Student: The site on this target, the bacterial 16S rRNA methyltransferase RsmD, features a loop arginine with acidic and hydrophobic binder side chains gathered around it.

The target is: MRVIAGTARGRPLTVPPGRDVRPTSDKVREAMFSSLGDVVAGAHVLDLFAGSGALGIEALSRGARHAVLVERSPRAVAAIRQNLARTGLAERARVVTLDAARFCRRPGGHFGLVLADPPYAEPLATVYALLGMLHDAGALAPGATVVVERDRRDAGPQPPPFLAPRRERTYGDTLLRYLQLREEAPD

The starting minibinder is: MTKEEIEKKFDKIKEKVNAFQNMKNLLKIDKKIKKHFGEEIYEKIFKLEPLVMNYSIDYEDLSIEQKKEKLEEMEELNKYMVKVMKFLKKNK

Backbone model:
């Protein structure tokens, strides 16, 4: 696994050992960030299920202003910190050692880009509930983009009403769902 | 100072930081700030954003004295954010 583009292009990324976590492939990450385009530059990014930090680190390498990487596993957190040091991006990142639900109760940040690559055991309905907590806490910037990664055979329920579906793409067994925060109607 | 008073002051700073972060093309905005105010003021703005974020993340682990100390640091830096935001609104 490696950083694909940007200032840290080609730097290797350590993947923490884990039987319940399948890291996003280089091809899927390349396709995701190609589709995101200029959403990434200058963005405040949330990597809600960070794992190795590959998604958040790729965003930083491509010019994201800041990334919050949420991960509960101490071994995965150690890998994230090593990867941030190796890429020279640690000063633009905050690693948060919490489960995603605890983070979403009092989120630190105001995010224009949210990346959600949950473990397969995590129900999609739970992921949408966490996005609802972020929304209720005011942590989603106007026009925020949300990317949800799933197994293509497990598309799950419809996104919550505050998120407009914009795009879906399939790469092998991986489904990428691109959602955007709806503009609030005037009072 | 009570917890509630600290949080009211923090929320005002957070709202200012959020408004700054909602501006489009932040890389172009960074260039304008550096050109008009210089690198030192830019660094203060860049320092304020993570302080605000980390305060929210660390909130449950901070004593009231630690919250006061962090608020004072954020208030000092927010003086520069106020000046920068005023400039950016006038010079779209």
């Amino acid at each position: 696994m490696r950083v694909i583009a940007g200032t840290a292009r080609g730097r290797p990324l350590t993947v923490p050992p884990g039987r319940d976590v399948r890291p996003t492939s280089d091809k899927v990450r390349e396709a995701m960030f190609s589709s995101l385009g200029d959403v990434v530059a200058g963005a405040h990014v949330l990597d809600l299920f960070a794992g190795s930090g590959a998604l958040g680190i790729e965003a930083l390498s491509r010019g994201a202003r800041h990334a919050v990487l949420v991960e509960r596993s101490p071994r995965a957190v150690a890998a994230i910190r090593q990867n941030l040091a190796r890429t020279g991006l640690a000063e633009r990142a905050r690693v948060v050692t919490l489960d995603a639900a605890r983070f979403c109760r009092r989120p630190g940040g105001h995010f224009g880009l949210v990346l959600a690559d949950p473990p397969y055991a995590e129900p999609l309905a739970t992921v949408y509930a966490l996005l609802g907590m972020l929304h209720d806490a005011g942590a989603l910037a106007p026009g925020a983009t949300v990317v949800v990664e799933r197994d293509r055979r497990d598309a799950g329920p419809q996104p919550p009403p505050f998120l407009a579906p914009r795009r879906e793409r399939t790469y092998g067994d991986t489904l990428l769902r691109y959602l955007q925060l709806r503009e609030e109607a005037p009072d | 100072m009570t917890k509630e008073e600290i949080e009211k002051k923090f929320d005002k700073i957070k709202e200012k930081v959020n408004a700054f972060q909602n501006m489009k093309n932040l890389l172009k905005i960074d260039k304008k700030i550096k050109k008009h105010f210089g690198e030192e003021i830019y660094e203060k703005i860049f320092k304020l954003e993570p302080l605000v974020m980390n305060y929210s993340i660390d909130y449950e682990d901070l004593s009231i004295e630690q919250k006061k100390e962090k608020l004072e640091e954020m208030e000092e830096l927010n003086k520069y954010m106020v000046k920068v935001m005023k400039f950016l609104k006038k010079n779209k």

How do they fit together?

Tutor: That arginine is R65. The binder's first helix lies by it and by target H44, H110 and P142, while its third reaches from R65 across a strand surface to R94 and R106. Every structure here is computed, and each verdict on binding is a prediction from a modeled interface, not a measurement. Each round alters the best design so far, the incumbent.

Student: Round one changes the binder's Q to F at position 21, L to Q at 26 and D to E at 58. Does it attach better?

Tutor: No, it is predicted to attach far less well. Binder Q21, L26 and D58 originally meet target H44, R65 and R94 respectively. The variant has no reliable placement, and no single substitution can be blamed.

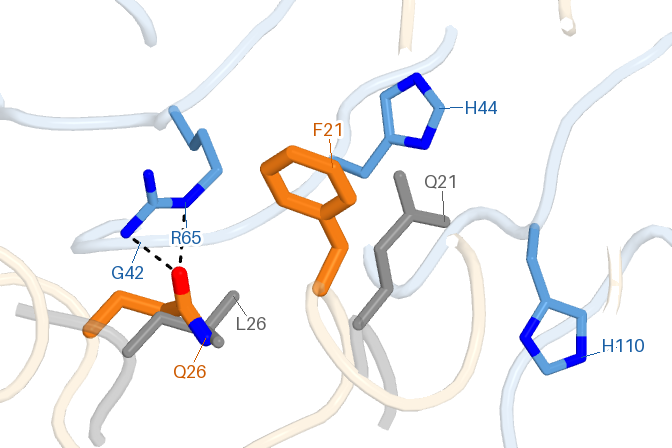
Q to F at 21 and L to Q at 26 near target H44, R65 and H110, with old side chains gray, new ones orange and target residues blue. Throughout, dashed lines are the polar contacts of just the one model drawn; a bond that most other predictions lack is treated as absent in the text.

Student: Evaluate N to S at position 22, E to Q at 49 and D to R at 58.

Tutor: A much worse binder, by prediction, with no dependable pose. Binder N22 hydrogen-bonds to target H110, while E49 and D58 form salt bridges with target R65 and R94. Neutralizing one acid and reversing the other's charge could both hurt, but their effects aren't separated.

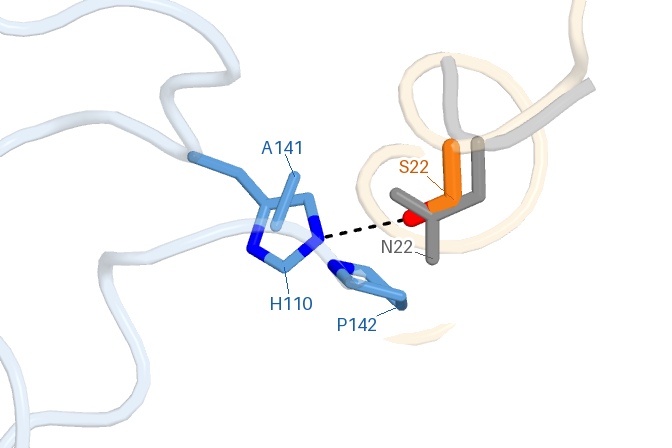
N to S at 22 beside target H110, A141 and P142.

Student: Is N to T at position 22 an improvement or a regression?

Tutor: A large predicted regression, leaving the pose uncertain. Threonine is shorter than asparagine and may not reproduce its hydrogen bond to target H110 and contact with P142 in this setting.

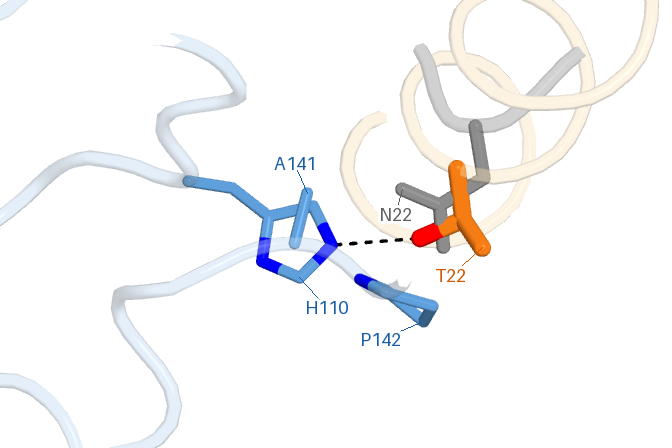
N to T at 22 beside target H110, A141 and P142.

Student: Does Q to D at position 21 leave binding unchanged?

Tutor: No, predicted binding drops sharply, and no convincing complex emerges. The binder's glutamine rests against target H44, and the shorter, charged aspartate may suit that spot poorly.

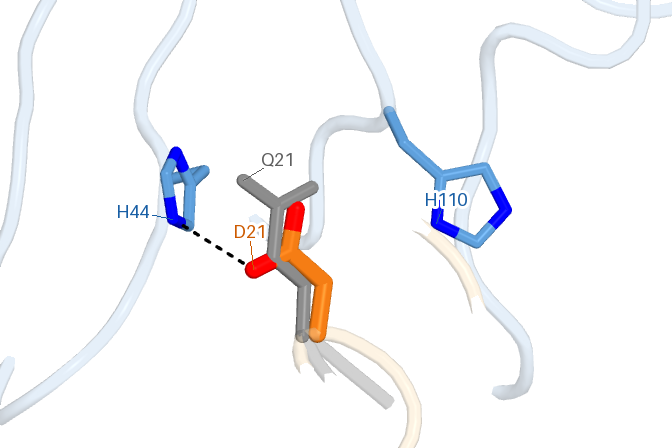
Q to D at 21 near target H44 and H110.

Student: Is binding impaired by I to W at position 57?

Tutor: Yes, severely, in the model. Binder I57, on the third helix, nestles among target R94, V96, F103 and G108. The variant finds no trustworthy pose, suggesting that tryptophan is too bulky for this largely hydrophobic recess.

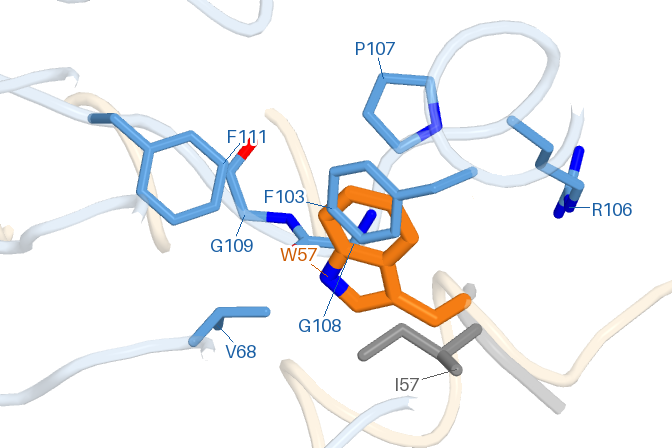
I to W at 57, overlaid on the earlier pose, near target V68, F103 and G108.

Student: With Y to R at position 42, does the binder attach better?

Tutor: No, it is expected to attach less well. The third-helix tyrosine only grazes target R65, and the arginine makes no lasting contact. A positive charge beside R65 may be unwelcome.

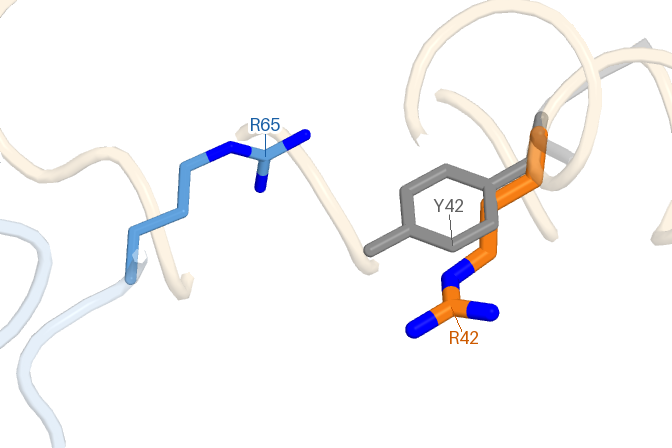
Y to R at 42 near target R65.

Student: Evaluate F to L at position 20, L to M at 26 and D to E at 30.

Tutor: A far worse predicted binder, without a credible pose. Binder F20 and L26 flank target R65, and D30 pairs with its charge. Each substitution keeps the general chemistry, so shape may matter, though we can't tell where.

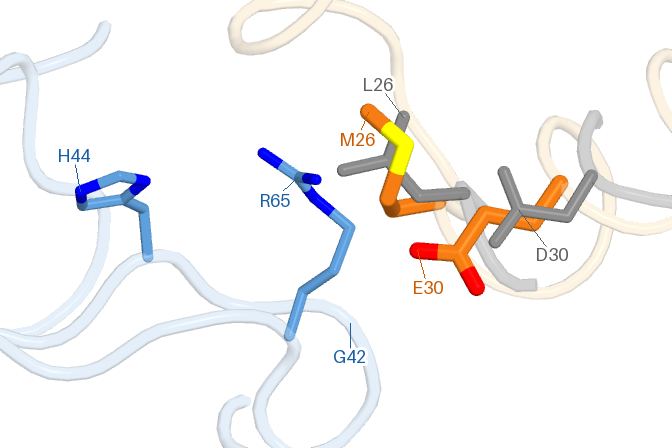
L to M at 26 and D to E at 30 near target G42, H44 and R65.

Student: Take N to F at position 22, I to W at 57 and Y to W at 59. Improvement or regression?

Tutor: A large computed regression, with the placement unresolved. Besides the contacts of binder N22 and I57, this disturbs Y59, which leans on target R106. Tryptophan at 57 is damaging alone, so we learn little about the other substitutions.

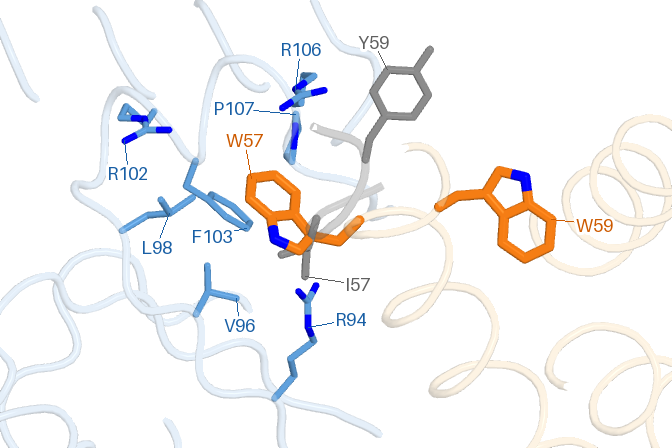
I to W at 57 and Y to W at 59 near target V96, F103 and R106.

Student: Does E to M at position 49 leave binding unchanged?

Tutor: No, modeled binding falls steeply and the pose becomes unreliable. Methionine offers length but no charge, so the likely cause is the lost salt bridge to target R65.

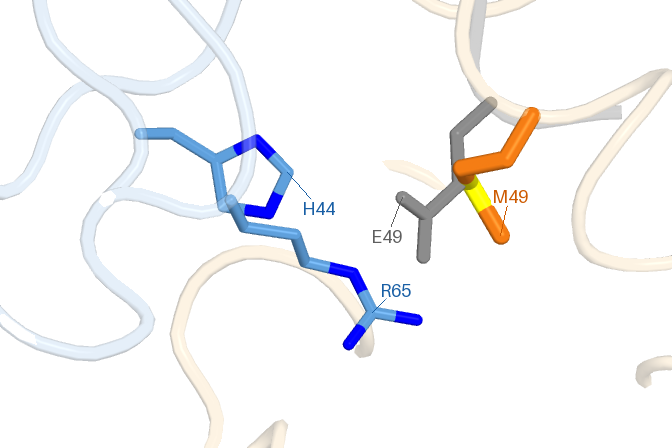
E to M at 49, overlaid on the earlier pose, near target H44 and R65.

Student: Is binding impaired by N to T at position 22, L to G at 27 and P to F at 50?

Tutor: Not at all; predicted binding is enhanced, and this becomes the incumbent. Binder T22 keeps target P142 but loses the hydrogen bond to H110, and G27 gives up leucine's faint touch on A41. Where proline had no steady partner, F50 meets target H66 and A93. Binder F46 also gains contact with H66, while M53 loses it.

Student: Yet threonine at 22 does badly alone.

Tutor: Yes, so its effect depends on its company. Replacing proline may steady the third helix as well as add contact, but this round isolates neither that nor the glycine.

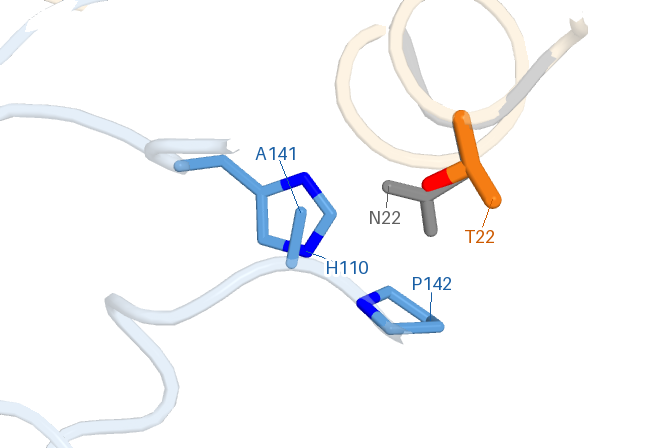
N to T at 22 beside target H110, A141 and P142.

Student: From that incumbent, does T to F at position 22 make the binder attach better?

Tutor: No, it is predicted to attach far less well. The ring reaches target H110 and A141 as well as P142, and binder S56 picks up G108. These added contacts don't explain the decline.

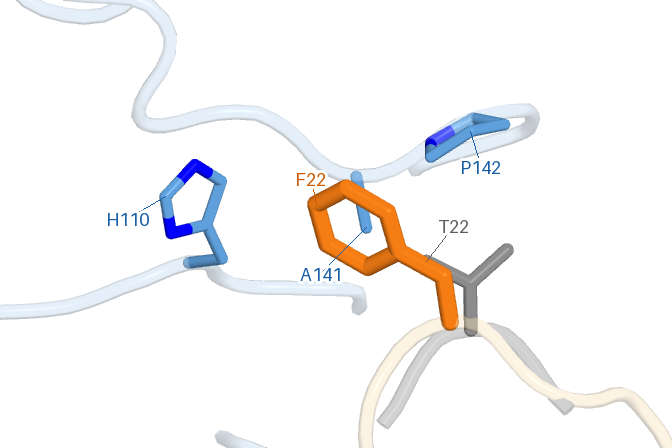
T to F at 22 against target H110, A141 and P142.

Student: Evaluate Q to R at position 21.

Tutor: A worse binder, as modeled. Arginine keeps the contact with target H44, adds a hydrogen bond to it and reaches H110, so the contacts offer no explanation. Since aspartate also loses here, this position may prefer a neutral side chain.

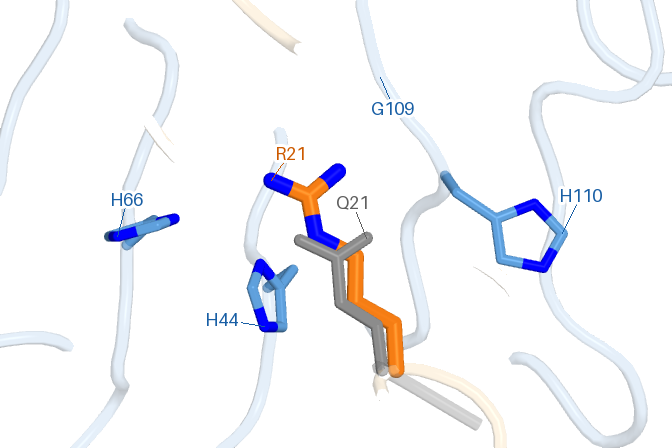
Q to R at 21 near target H44, H66 and H110.

Student: Is N to A at position 18 an improvement or a regression?

Tutor: A predicted regression. Both side chains touch target H110 from the binder's first helix. Alanine offers less surface and no polar group, which might matter, though the contact itself survives.

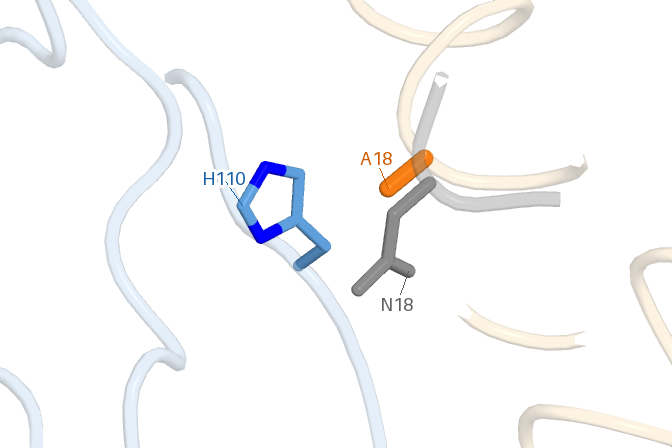
N to A at 18 beside target H110.

Student: Does E to K at position 49 leave binding unchanged?

Tutor: No, computed binding goes far down, with no settled pose. Glutamate lies along target R65 and pairs with its charge, whereas lysine would repel it. Together with the methionine result, this points to a need for negative charge.

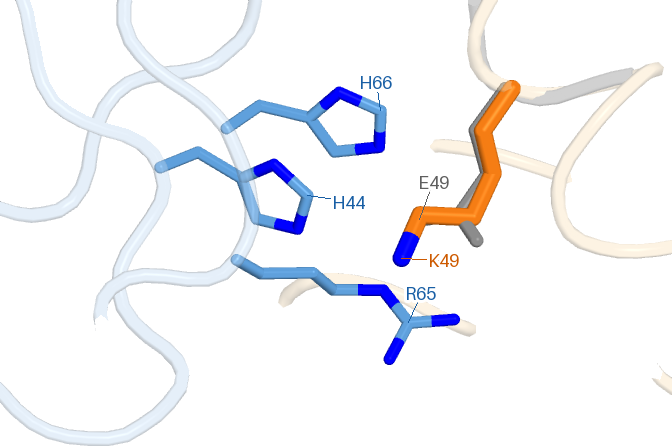
E to K at 49, overlaid on the earlier pose, near target H44, R65 and H66.

Student: Is binding impaired by K to I at position 24?

Tutor: No, the prediction improves, giving a new incumbent. The first-helix lysine has no stable partner, while isoleucine sits against target G42. Binder N18 gains a backbone hydrogen bond with target H110, and N25 and K28 bond to the backbones of target P142 and V39, although D30 loses its salt bridge to R65. Perhaps the helix settles more closely against the target's loops.

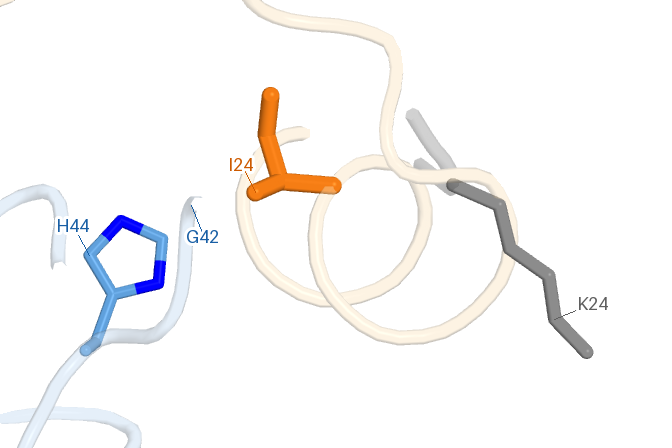
K to I at 24 near target G42 and H44.

Student: Building on that, does F to L at position 50 make it attach better?

Tutor: Yes, it is predicted to attach better and takes over as incumbent. Leucine keeps target H66 and lets go of A93. Binder M53 regains H66, E49 meets H44, and Q21 gains a hydrogen bond to H110 as T22 loses one it had picked up. The smaller side chain may leave its neighbors room to fit.

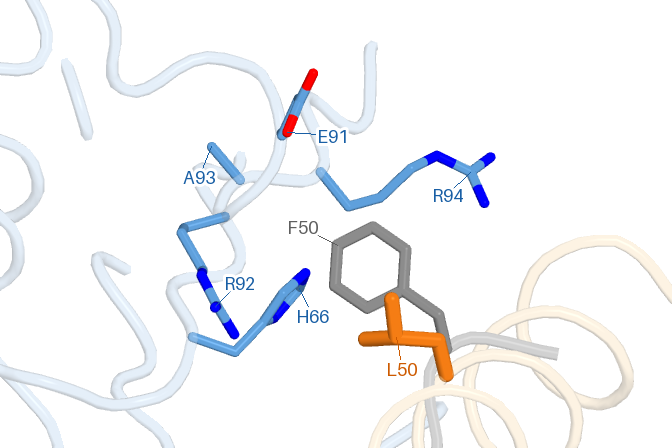
F to L at 50 near target H66, R92 and A93.

Student: Evaluate M to L at position 53.

Tutor: About equivalent in prediction, so the incumbent stays. Leucine retains target H66, V68 and G108 but misses G109, and binder I57 loses F103 and G108. Either hydrophobic side chain seems adequate here.

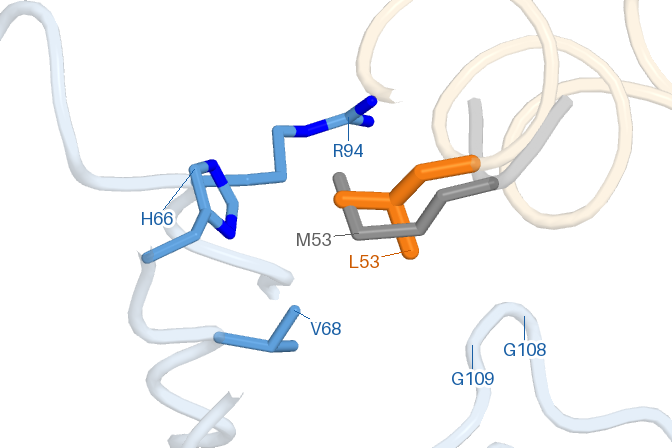
M to L at 53 near target H66, V68 and G108.

Student: Which design is best overall?

Tutor: The one carrying N to T at position 22, K to I at 24, L to G at 27 and P to L at 50. Its modeled interface is confident, and its predicted binding is far better than the starting design's.

Its sequence is: MTKEEIEKKFDKIKEKVNAFQTMINLGKIDKKIKKHFGEEIYEKIFKLELLVMNYSIDYEDLSIEQKKEKLEEMEELNKYMVKVMKFLKKNK

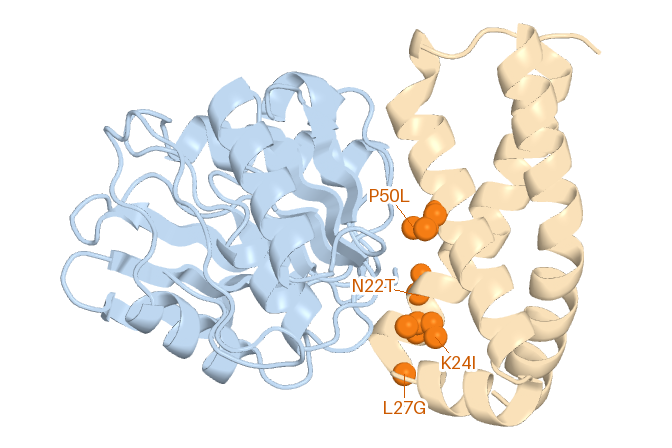
The final complex, with the target pale blue, the binder pale orange and side chains that differ from the start as orange spheres.

Student: What does this target want from a binder?

Tutor: The predictions favor a third helix that combines acids with moderately sized hydrophobic side chains. Binder E49 pairs with target R65, which Y42 and F46 also contact. Binder E43 and D58 pair with target R92 and R94, though neither is tested alone. Leucine at 50, methionine or leucine at 53, and isoleucine at 57 cover the surface around target H66, V68 and V96.

On the first helix, they favor neutral polar N18 and Q21 by target H110, and a compact residue at 22 by P142, with threonine succeeding only alongside other substitutions. Isoleucine beats lysine at 24, although its own contact doesn't persist in the final model, while N25 and K28 keep their bonds to the target's backbone.

They disfavor removing the acid at 49, putting arginine at 42, placing aspartate or arginine at 21, trimming 18 to alanine, and adding large rings at 22 or 57. Extra contacts alone don't ensure better predicted binding.